# Reading a nanobody interface on an M67 family metallopeptidase

The binder covers a largely hydrophobic surface of an M67 family metallopeptidase from a Candidatus Bathyarchaeota archaeon, where a helical stretch lies beside a loop.

The target sequence: MYESWDTDFIVKMSLDQVNLLIEEARRKFPIEICGGLFGIINGKEVLVKKISFLRNVLASRELFEVDPEEFLAEFIKSEREGLQHIGFFHSHPGTTEPSKIDLKFMELWPGTIWLIISSLNRNIAAYRIVNGKLRLVYIRILHV

The starting binder, a 112-residue nanobody: EVQLVESGGGLVQAGGSLRLSCVASGITNGGFFMAWYRQPPGNERDWVATILGPFKVEADSVKGRFTVSRDNAKNTLYLQMNSLEPEDTATYYCWDLIQKIWGQGTLVTVSS

Predicted structure:
């Protein structure tokens, strides 16, 4: 799949956050994990401060759906903590590329960041839908 | 500048219906994240319903009777209220969860 890069945003994550996502994706394999990302949006830089694992109401290895009531509760809690909703994440067994079904879901949330984690390959990629087009987003790993 | 203006309130008999509108002016991606609240006389504001992108969540007290919806082309949030009860009497406010602004409110009075 060919995607153009979205030069408007850089997603900053710690190594611990990336490892947390990969480890949980592997632990729950073959069931897809999903959840929300919260943090600070400052111009073209997005800093992930909180990763919230949410119930996948489909309990599937190929599909996911975030529980809307759980997401609302987490959204409100995070806003009270001064954190903005950045986007979502979910896992795949092998590829970090979005499926056709994933793309349809992502289009309902234009401008948000989507992380896709590969359970088996231990890879992660970030995407964003801009004007109906899928774009790769650069992930910067923060080291102390 | 984003402004929210509610309309559609009024006096209605119990069992009746009303549709409230909340028109957002300006460019708001926050039209994806909007809520309805209501404030009964002498009481605090209570949550009624929220739209989060494709997700709709309603308070238990109004499920099955009220439906929240949005027309993105008109930047308008709606609340369809059916089977109204006197306990639904309140000033209804829309809230933009992203911009953190309230509308000025629209009064709904449900008579027995």
């Amino acid at each position: 799949m060919y995607e153009s890069w979205d030069t408007d945003f850089i997603v900053k994550m710690s190594l611990d956050q990336v490892n947390l996502l990969i480890e949980e994706a592997r632990r729950k394999f073959p069931i897809e994990i999903c959840g929300g990302l919260f943090g600070i949006i400052n111009g073209k830089e997005v800093l992930v401060k909180k990763i919230s694992f949410l119930r996948n109401v489909l309990a599937s290895r190929e599909l996911f759906e975030v529980d809307p009531e759980e997401f609302l509760a987490e959204f409100i809690k995070s806003e009270r903590e001064g954190l903005q909703h950045i986007g979502f994440f979910h896992s795949h067994p092998g590829t970090t590329e979005p499926s056709k079904i994933d793309l349809k879901f992502m289009e309902l949330w234009p401008g948000t960041i989507w992380l896709i984690i590969s359970s088996l390959n231990r890879n992660i990629a970030a995407y964003r839908i801009v004007n109906g087009k899928l774009r790769l987003v650069y992930i910067r790993i923060l080291h102390v | 500048e984003v402004q929210l203006v509610e309309s559609g309130g009024g006096l209605v008999q119990a069992g009746g219906s009303l549709r409230l509108s909340c028109v957002a002016s300006g460019i708001t991606n926050g039209g994806f994240f909007m809520a309805w609240y209501r404030q009964p006389p002498g009481n605090e504001r209570d949550w009624v319903a929220t739209i989060l992108g494709p997700f709709k969540v309603e308070a238990d007290s109004v499920k099955g009777r009220f439906t929240v919806s949005r027309d993105n082309a008109k930047n308008t949030l709606y609340l369809q209220m059916n089977s109204l009860e006197p306990e639904d009497t309140a000033t209804y406010y829309c809230w933009d969860l992203i911009q953190k602004i309230w509308g000025q409110g629209t009064l709904v009075t449900v008579s027995s």

Numbering runs sequentially along each chain, without an antibody scheme. Every structure and binding effect here is computed, not measured.

The target's helical stretch presents Pro68, Phe71, Leu72 and Phe75, with acidic Glu69 and Glu79 alongside. Nearby lie its Leu108, Trp109 and Pro110. The binder meets this surface with all three CDR loops and some framework. Each mutant is made from the best design so far and compared with it.

## The central hydrophobic patch

Note: Phe55→Ala is expected to weaken the complex with the target. In CDR2, the phenyl ring rests against the target's Pro68, Phe71 and Trp109. The mutant cannot be placed reliably, plausibly because a methyl group leaves that space unfilled.

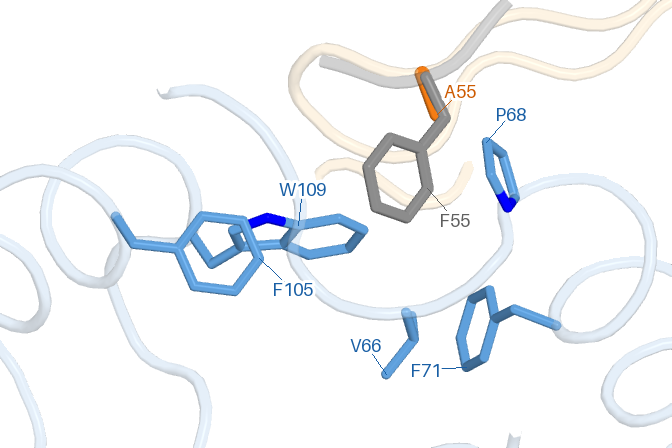
Phe55→Ala near the target's Pro68, Phe71 and Trp109, with the old side chain gray, the new one orange and target residues blue. In every panel, a dashed line is a polar contact in that particular model; the text goes by what most predictions agree on, which may be fewer bonds.

Phe32→Ser + Phe33→Ile + Gly53→Met + Pro54→Phe on the target: probable impairment. The original CDR1 rings touch the target's Pro110, Phe75 and Trp109, while binder residues 53 and 54 border that tryptophan. No dependable pose emerges. Lost rings or crowding in CDR2 could each be responsible.

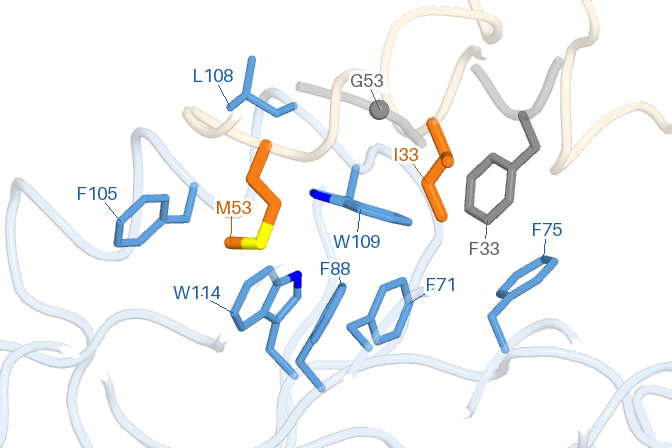
Phe33→Ile and Gly53→Met near the target's Phe75, Leu108 and Trp109.

Following Gly31→Leu + Ile98→Gln, the complex shows roughly unchanged predicted binding. CDR1 position 31 makes no lasting contact either way. In CDR3, glutamine gives up isoleucine's contact with the target's Phe75, which therefore seems dispensable. The starting design stays.

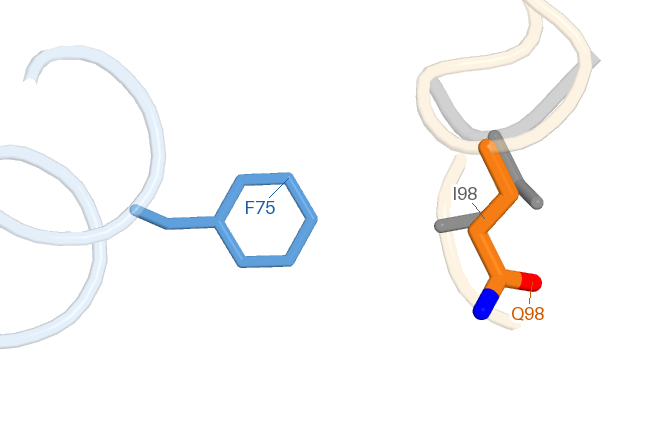
Ile98→Gln beside the target's Phe75.

The Phe33→Tyr + Leu52→Phe + Leu97→Lys + Ile98→Leu variant's modelled grip is far looser than before. Binder positions 33, 97 and 98 originally surround the target's Phe75, and Leu52 touches its Phe71 and Leu72. The mutant's placement is uncertain. A charge beside Phe75 and extra bulk at 52 are both suspects.

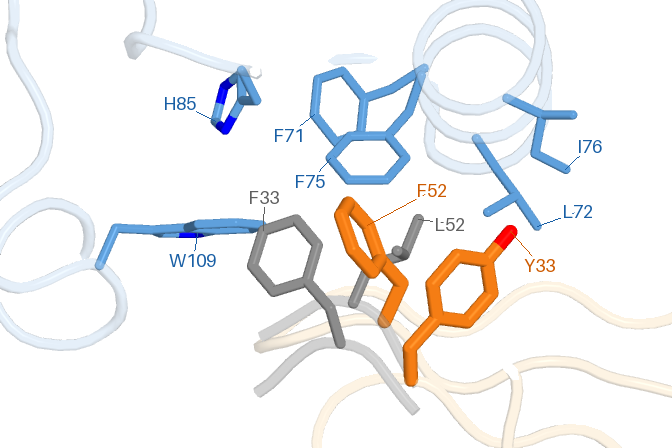
Leu52→Phe and Phe33→Tyr near the target's Phe71, Leu72 and Phe75.

Note: Phe33→Met + Leu97→Arg is expected to weaken the complex. Both original side chains lie against the target's Phe75, and again no trustworthy pose is found. Trading a ring for a flexible chain, and a hydrocarbon for a charge, may suit this nonpolar spot poorly.

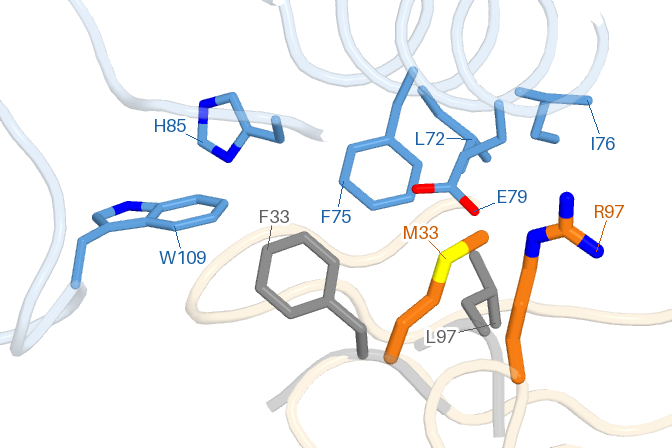
Phe33→Met and Leu97→Arg near the target's Phe75, Glu79 and Trp109.

Phe33→Tyr + Val57→Phe + Leu97→Ile + Ile98→Gln on the target: probable large improvement. The binder shifts. Its Tyr33 leaves the target's Trp109, keeps Phe75 and hydrogen-bonds to His85. Its Gln98 meets Gln84 and bonds to the His85 backbone. Ile97 spans the target's Phe75 and Glu79, while Phe57 covers Pro68 and Leu72.

Elsewhere, the binder's Leu52 gains Phe75, and its Arg70 bonds to the target's Leu108 backbone. Its Phe32 and Thr50 lose their contacts, and its Lys63 loses a salt bridge to Glu69. Polar groups finding partners beside the hydrophobic patch may explain the gain, but no swap is isolated. All four carry forward.

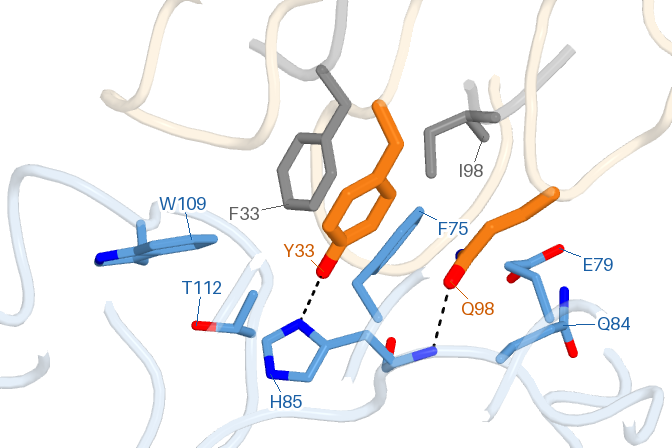
Phe33→Tyr and Ile98→Gln near the target's Phe75, Gln84 and His85.

## The rim of the patch

Following Pro54→Arg + Ile97→Val, the complex shows greatly impaired predicted binding. Arginine keeps proline's contacts with the target's Leu108 and Trp109 and adds a salt bridge to Glu65. The shorter valine loses the target's Glu79, and the binder's Leu52 loses Leu72. The salt bridge apparently cannot offset thinner packing or the loss of proline's rigidity.

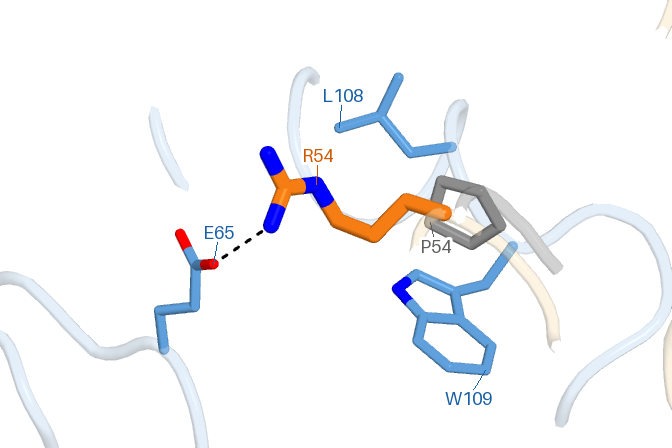
Pro54→Arg beside the target's Glu65, Leu108 and Trp109.

The Asn29→Asp variant's modelled grip is about as tight as before. In CDR1, asparagine only grazes the target's Phe9 and Ile41, whereas aspartate forms a salt bridge with its Arg128. Exposed charge pairs often gain little over contact with water, which may apply here. Asn29 stays.

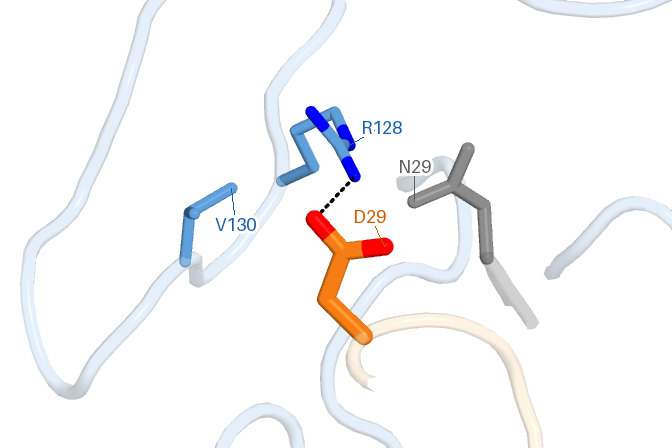
Asn29→Asp near the target's Arg128 and Val130, with the old binder laid onto the new pose.

Note: Asn29→Phe + Phe55→Trp is expected to leave the complex essentially unchanged. Phe29 settles against the target's Phe9, Ile41, Ile86, Thr112 and Ile113. Trp55 keeps the old ring's partners and adds Val66, while the binder's Ile97 loses Glu79. The extra contact brings no clear return, though opposing effects could be cancelling. Neither swap is kept.

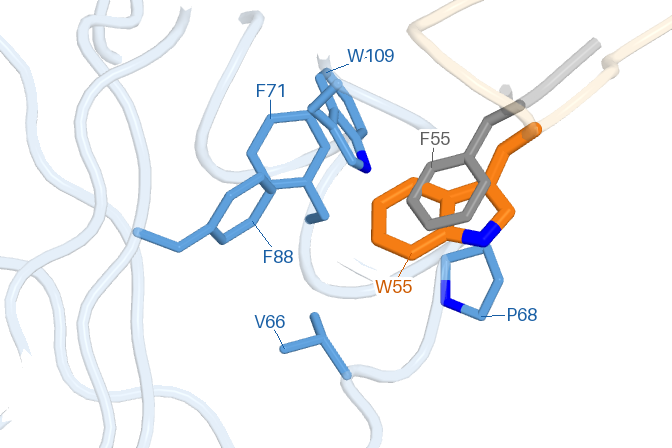
Phe55→Trp among the target's Val66, Pro68, Phe71 and Trp109.

## CDR2 between the helix and Trp109

Leu52→Ile on the target: probable impairment. Leucine touches the target's Phe71, Leu72 and Phe75; isoleucine holds only Phe75 of these and picks up Trp109. The binder's Phe57 also loses Pro68, and its Ile97 loses Glu79. The two side chains are isomers, so branching nearer the backbone probably spoils the fit against the helix.

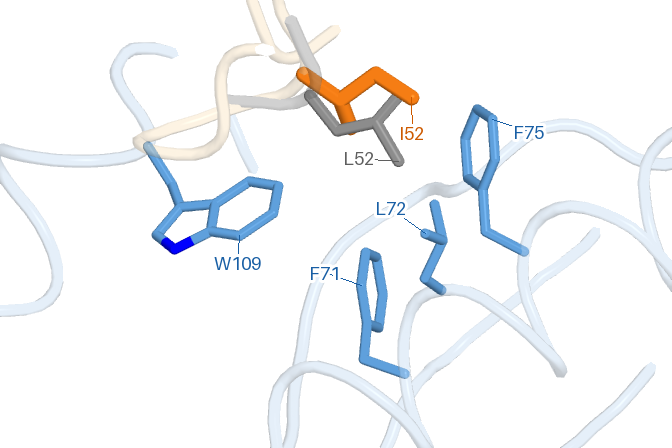
Leu52→Ile near the target's Phe71, Leu72, Phe75 and Trp109.

Following Pro54→Ile, the complex shows impaired predicted binding. Both side chains touch the target's Leu108 and Trp109. The binder's Phe32 and Tyr33 gain contacts, but its Arg70 and Gln98 lose their hydrogen bonds to the target backbone. Proline may matter for shaping the loop as well as for packing.

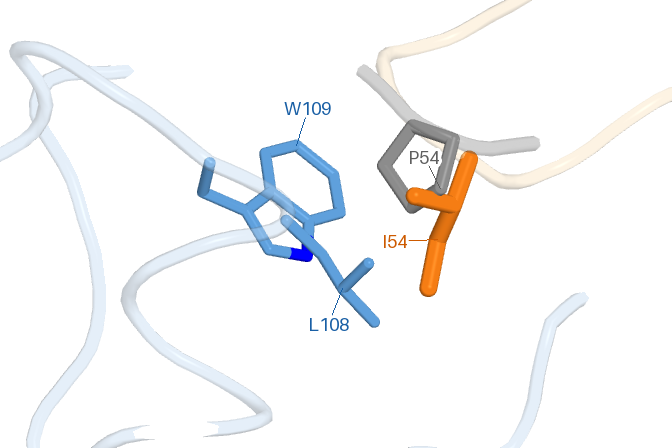
Pro54→Ile beside the target's Leu108 and Trp109.

The Phe55→Tyr variant's modelled grip is looser than before. The ring still meets the target's Pro68, Phe71 and Trp109, and tyrosine adds a hydrogen bond to the Val66 backbone, but the binder's Phe57 loses Pro68. The bond may not repay the cost of taking a hydroxyl out of water.

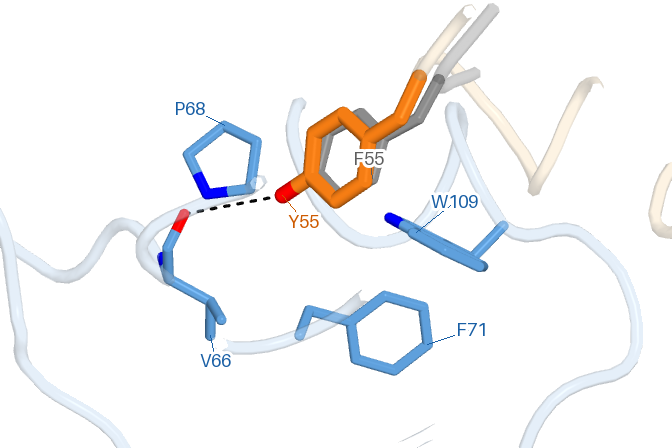
Phe55→Tyr among the target's Val66, Pro68, Phe71 and Trp109.

## The Trp109–Pro110 loop and the binder's CDRs

Note: Phe32→Leu is expected to strengthen the complex. In the shifted pose, Phe32 has no stable partner. Leucine nestles against the target's Trp109 and Pro110, although the binder's Arg70 loses its bond to Leu108. The smaller, branched side chain seems to fit this loop better, and it joins the best design so far.

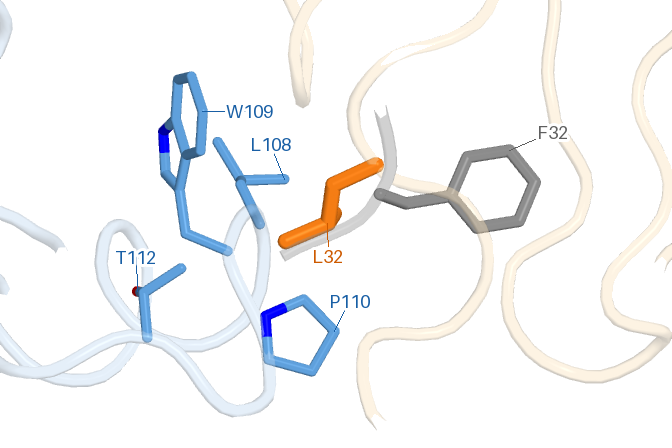
Phe32→Leu near the target's Leu108, Trp109 and Pro110.

Asn29→Thr + Leu52→Phe + Gly53→Leu + Phe57→Tyr on the target: probable severe impairment. Beforehand, the binder's Asn29 is unengaged, Gly53 skims the target's Leu108 and Trp109, and Leu52 and Phe57 lie on the helix. The mutant's pose is unresolved. Enlarging neighbors 52 and 53 could crowd the interface, but blame cannot be assigned.

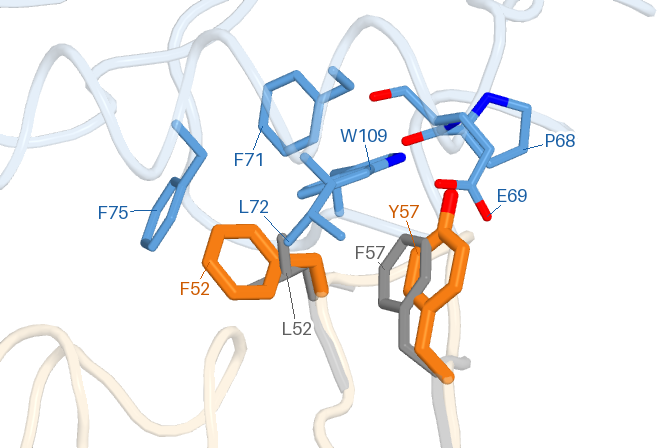
Leu52→Phe and Phe57→Tyr near the target's Pro68, Phe71 and Leu72, with the variant laid onto the earlier design's pose.

Following Leu32→Ser + Phe55→Val + Phe57→Tyr + Ile97→Leu, the complex shows sharply impaired predicted binding. Ser32 trades packing for a hydrogen bond to the target's Pro110 backbone. Val55 retains only Pro68, Tyr57 only Leu72, and Leu97 only Phe75. Such widespread loss of packing probably outweighs the new bond.

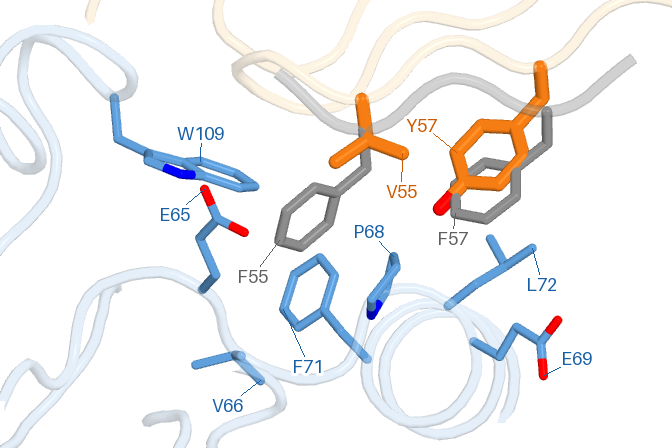
Phe55→Val and Phe57→Tyr near the target's Pro68, Phe71, Leu72 and Trp109.

The Glu58→Tyr + Gln99→Arg variant's modelled grip is tighter than before. Neither position, in CDR2 and CDR3 respectively, touches the target steadily before or after, so contacts do not explain the gain. Both swaps are kept.

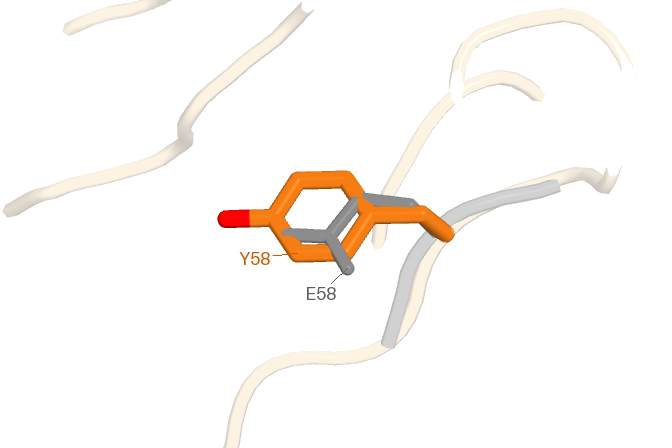
Glu58→Tyr, with no target residue close enough to be drawn.

## The whole interface

The best design overall is Phe32→Leu + Phe33→Tyr + Val57→Phe + Glu58→Tyr + Leu97→Ile + Ile98→Gln + Gln99→Arg. It is predicted to bind far better than the start, with a confidently modelled interface.

Its sequence: EVQLVESGGGLVQAGGSLRLSCVASGITNGGLYMAWYRQPPGNERDWVATILGPFKFYADSVKGRFTVSRDNAKNTLYLQMNSLEPEDTATYYCWDIQRKIWGQGTLVTVSS

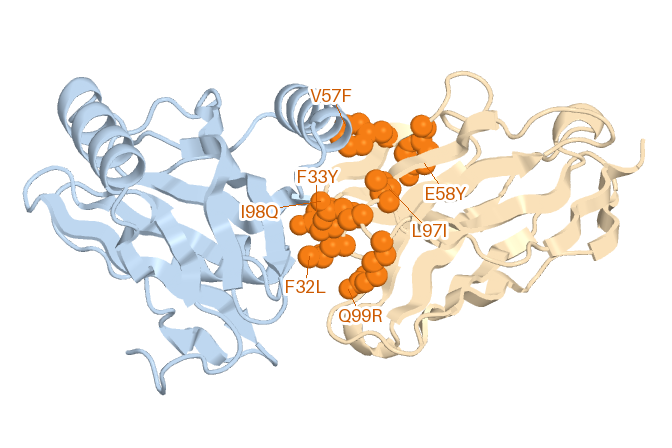
The final complex, with the target pale blue, the binder pale orange and side chains that differ from the start as orange spheres.

The predictions favor closely fitted nonpolar side chains over the target's helix and Trp109 loop. On the binder, that means leucine at 52 against Phe71, Leu72 and Phe75, proline at 54 against Leu108 and Trp109, and leucine at 32 against Trp109 and Pro110. Position 55 suits a large aromatic without a hydroxyl: phenylalanine, or possibly tryptophan.

Supported only as a group are the binder's Phe57 over Pro68 and Leu72, Ile97 over Phe75, and polar Tyr33 and Gln98 toward His85 and Gln84. Its Lys100 keeps an untested salt bridge to the target's Glu79, while Tyr58 and Arg99 are favored together for unclear reasons.

The predictions argue against alanine or tyrosine at 55 and isoleucine at 52 or 54. Less directly, they disfavor bulk at 52 and 53 and positive charge at 97. Above all, avoid giving up packing on the hydrophobic patch for an extra hydrogen bond or salt bridge.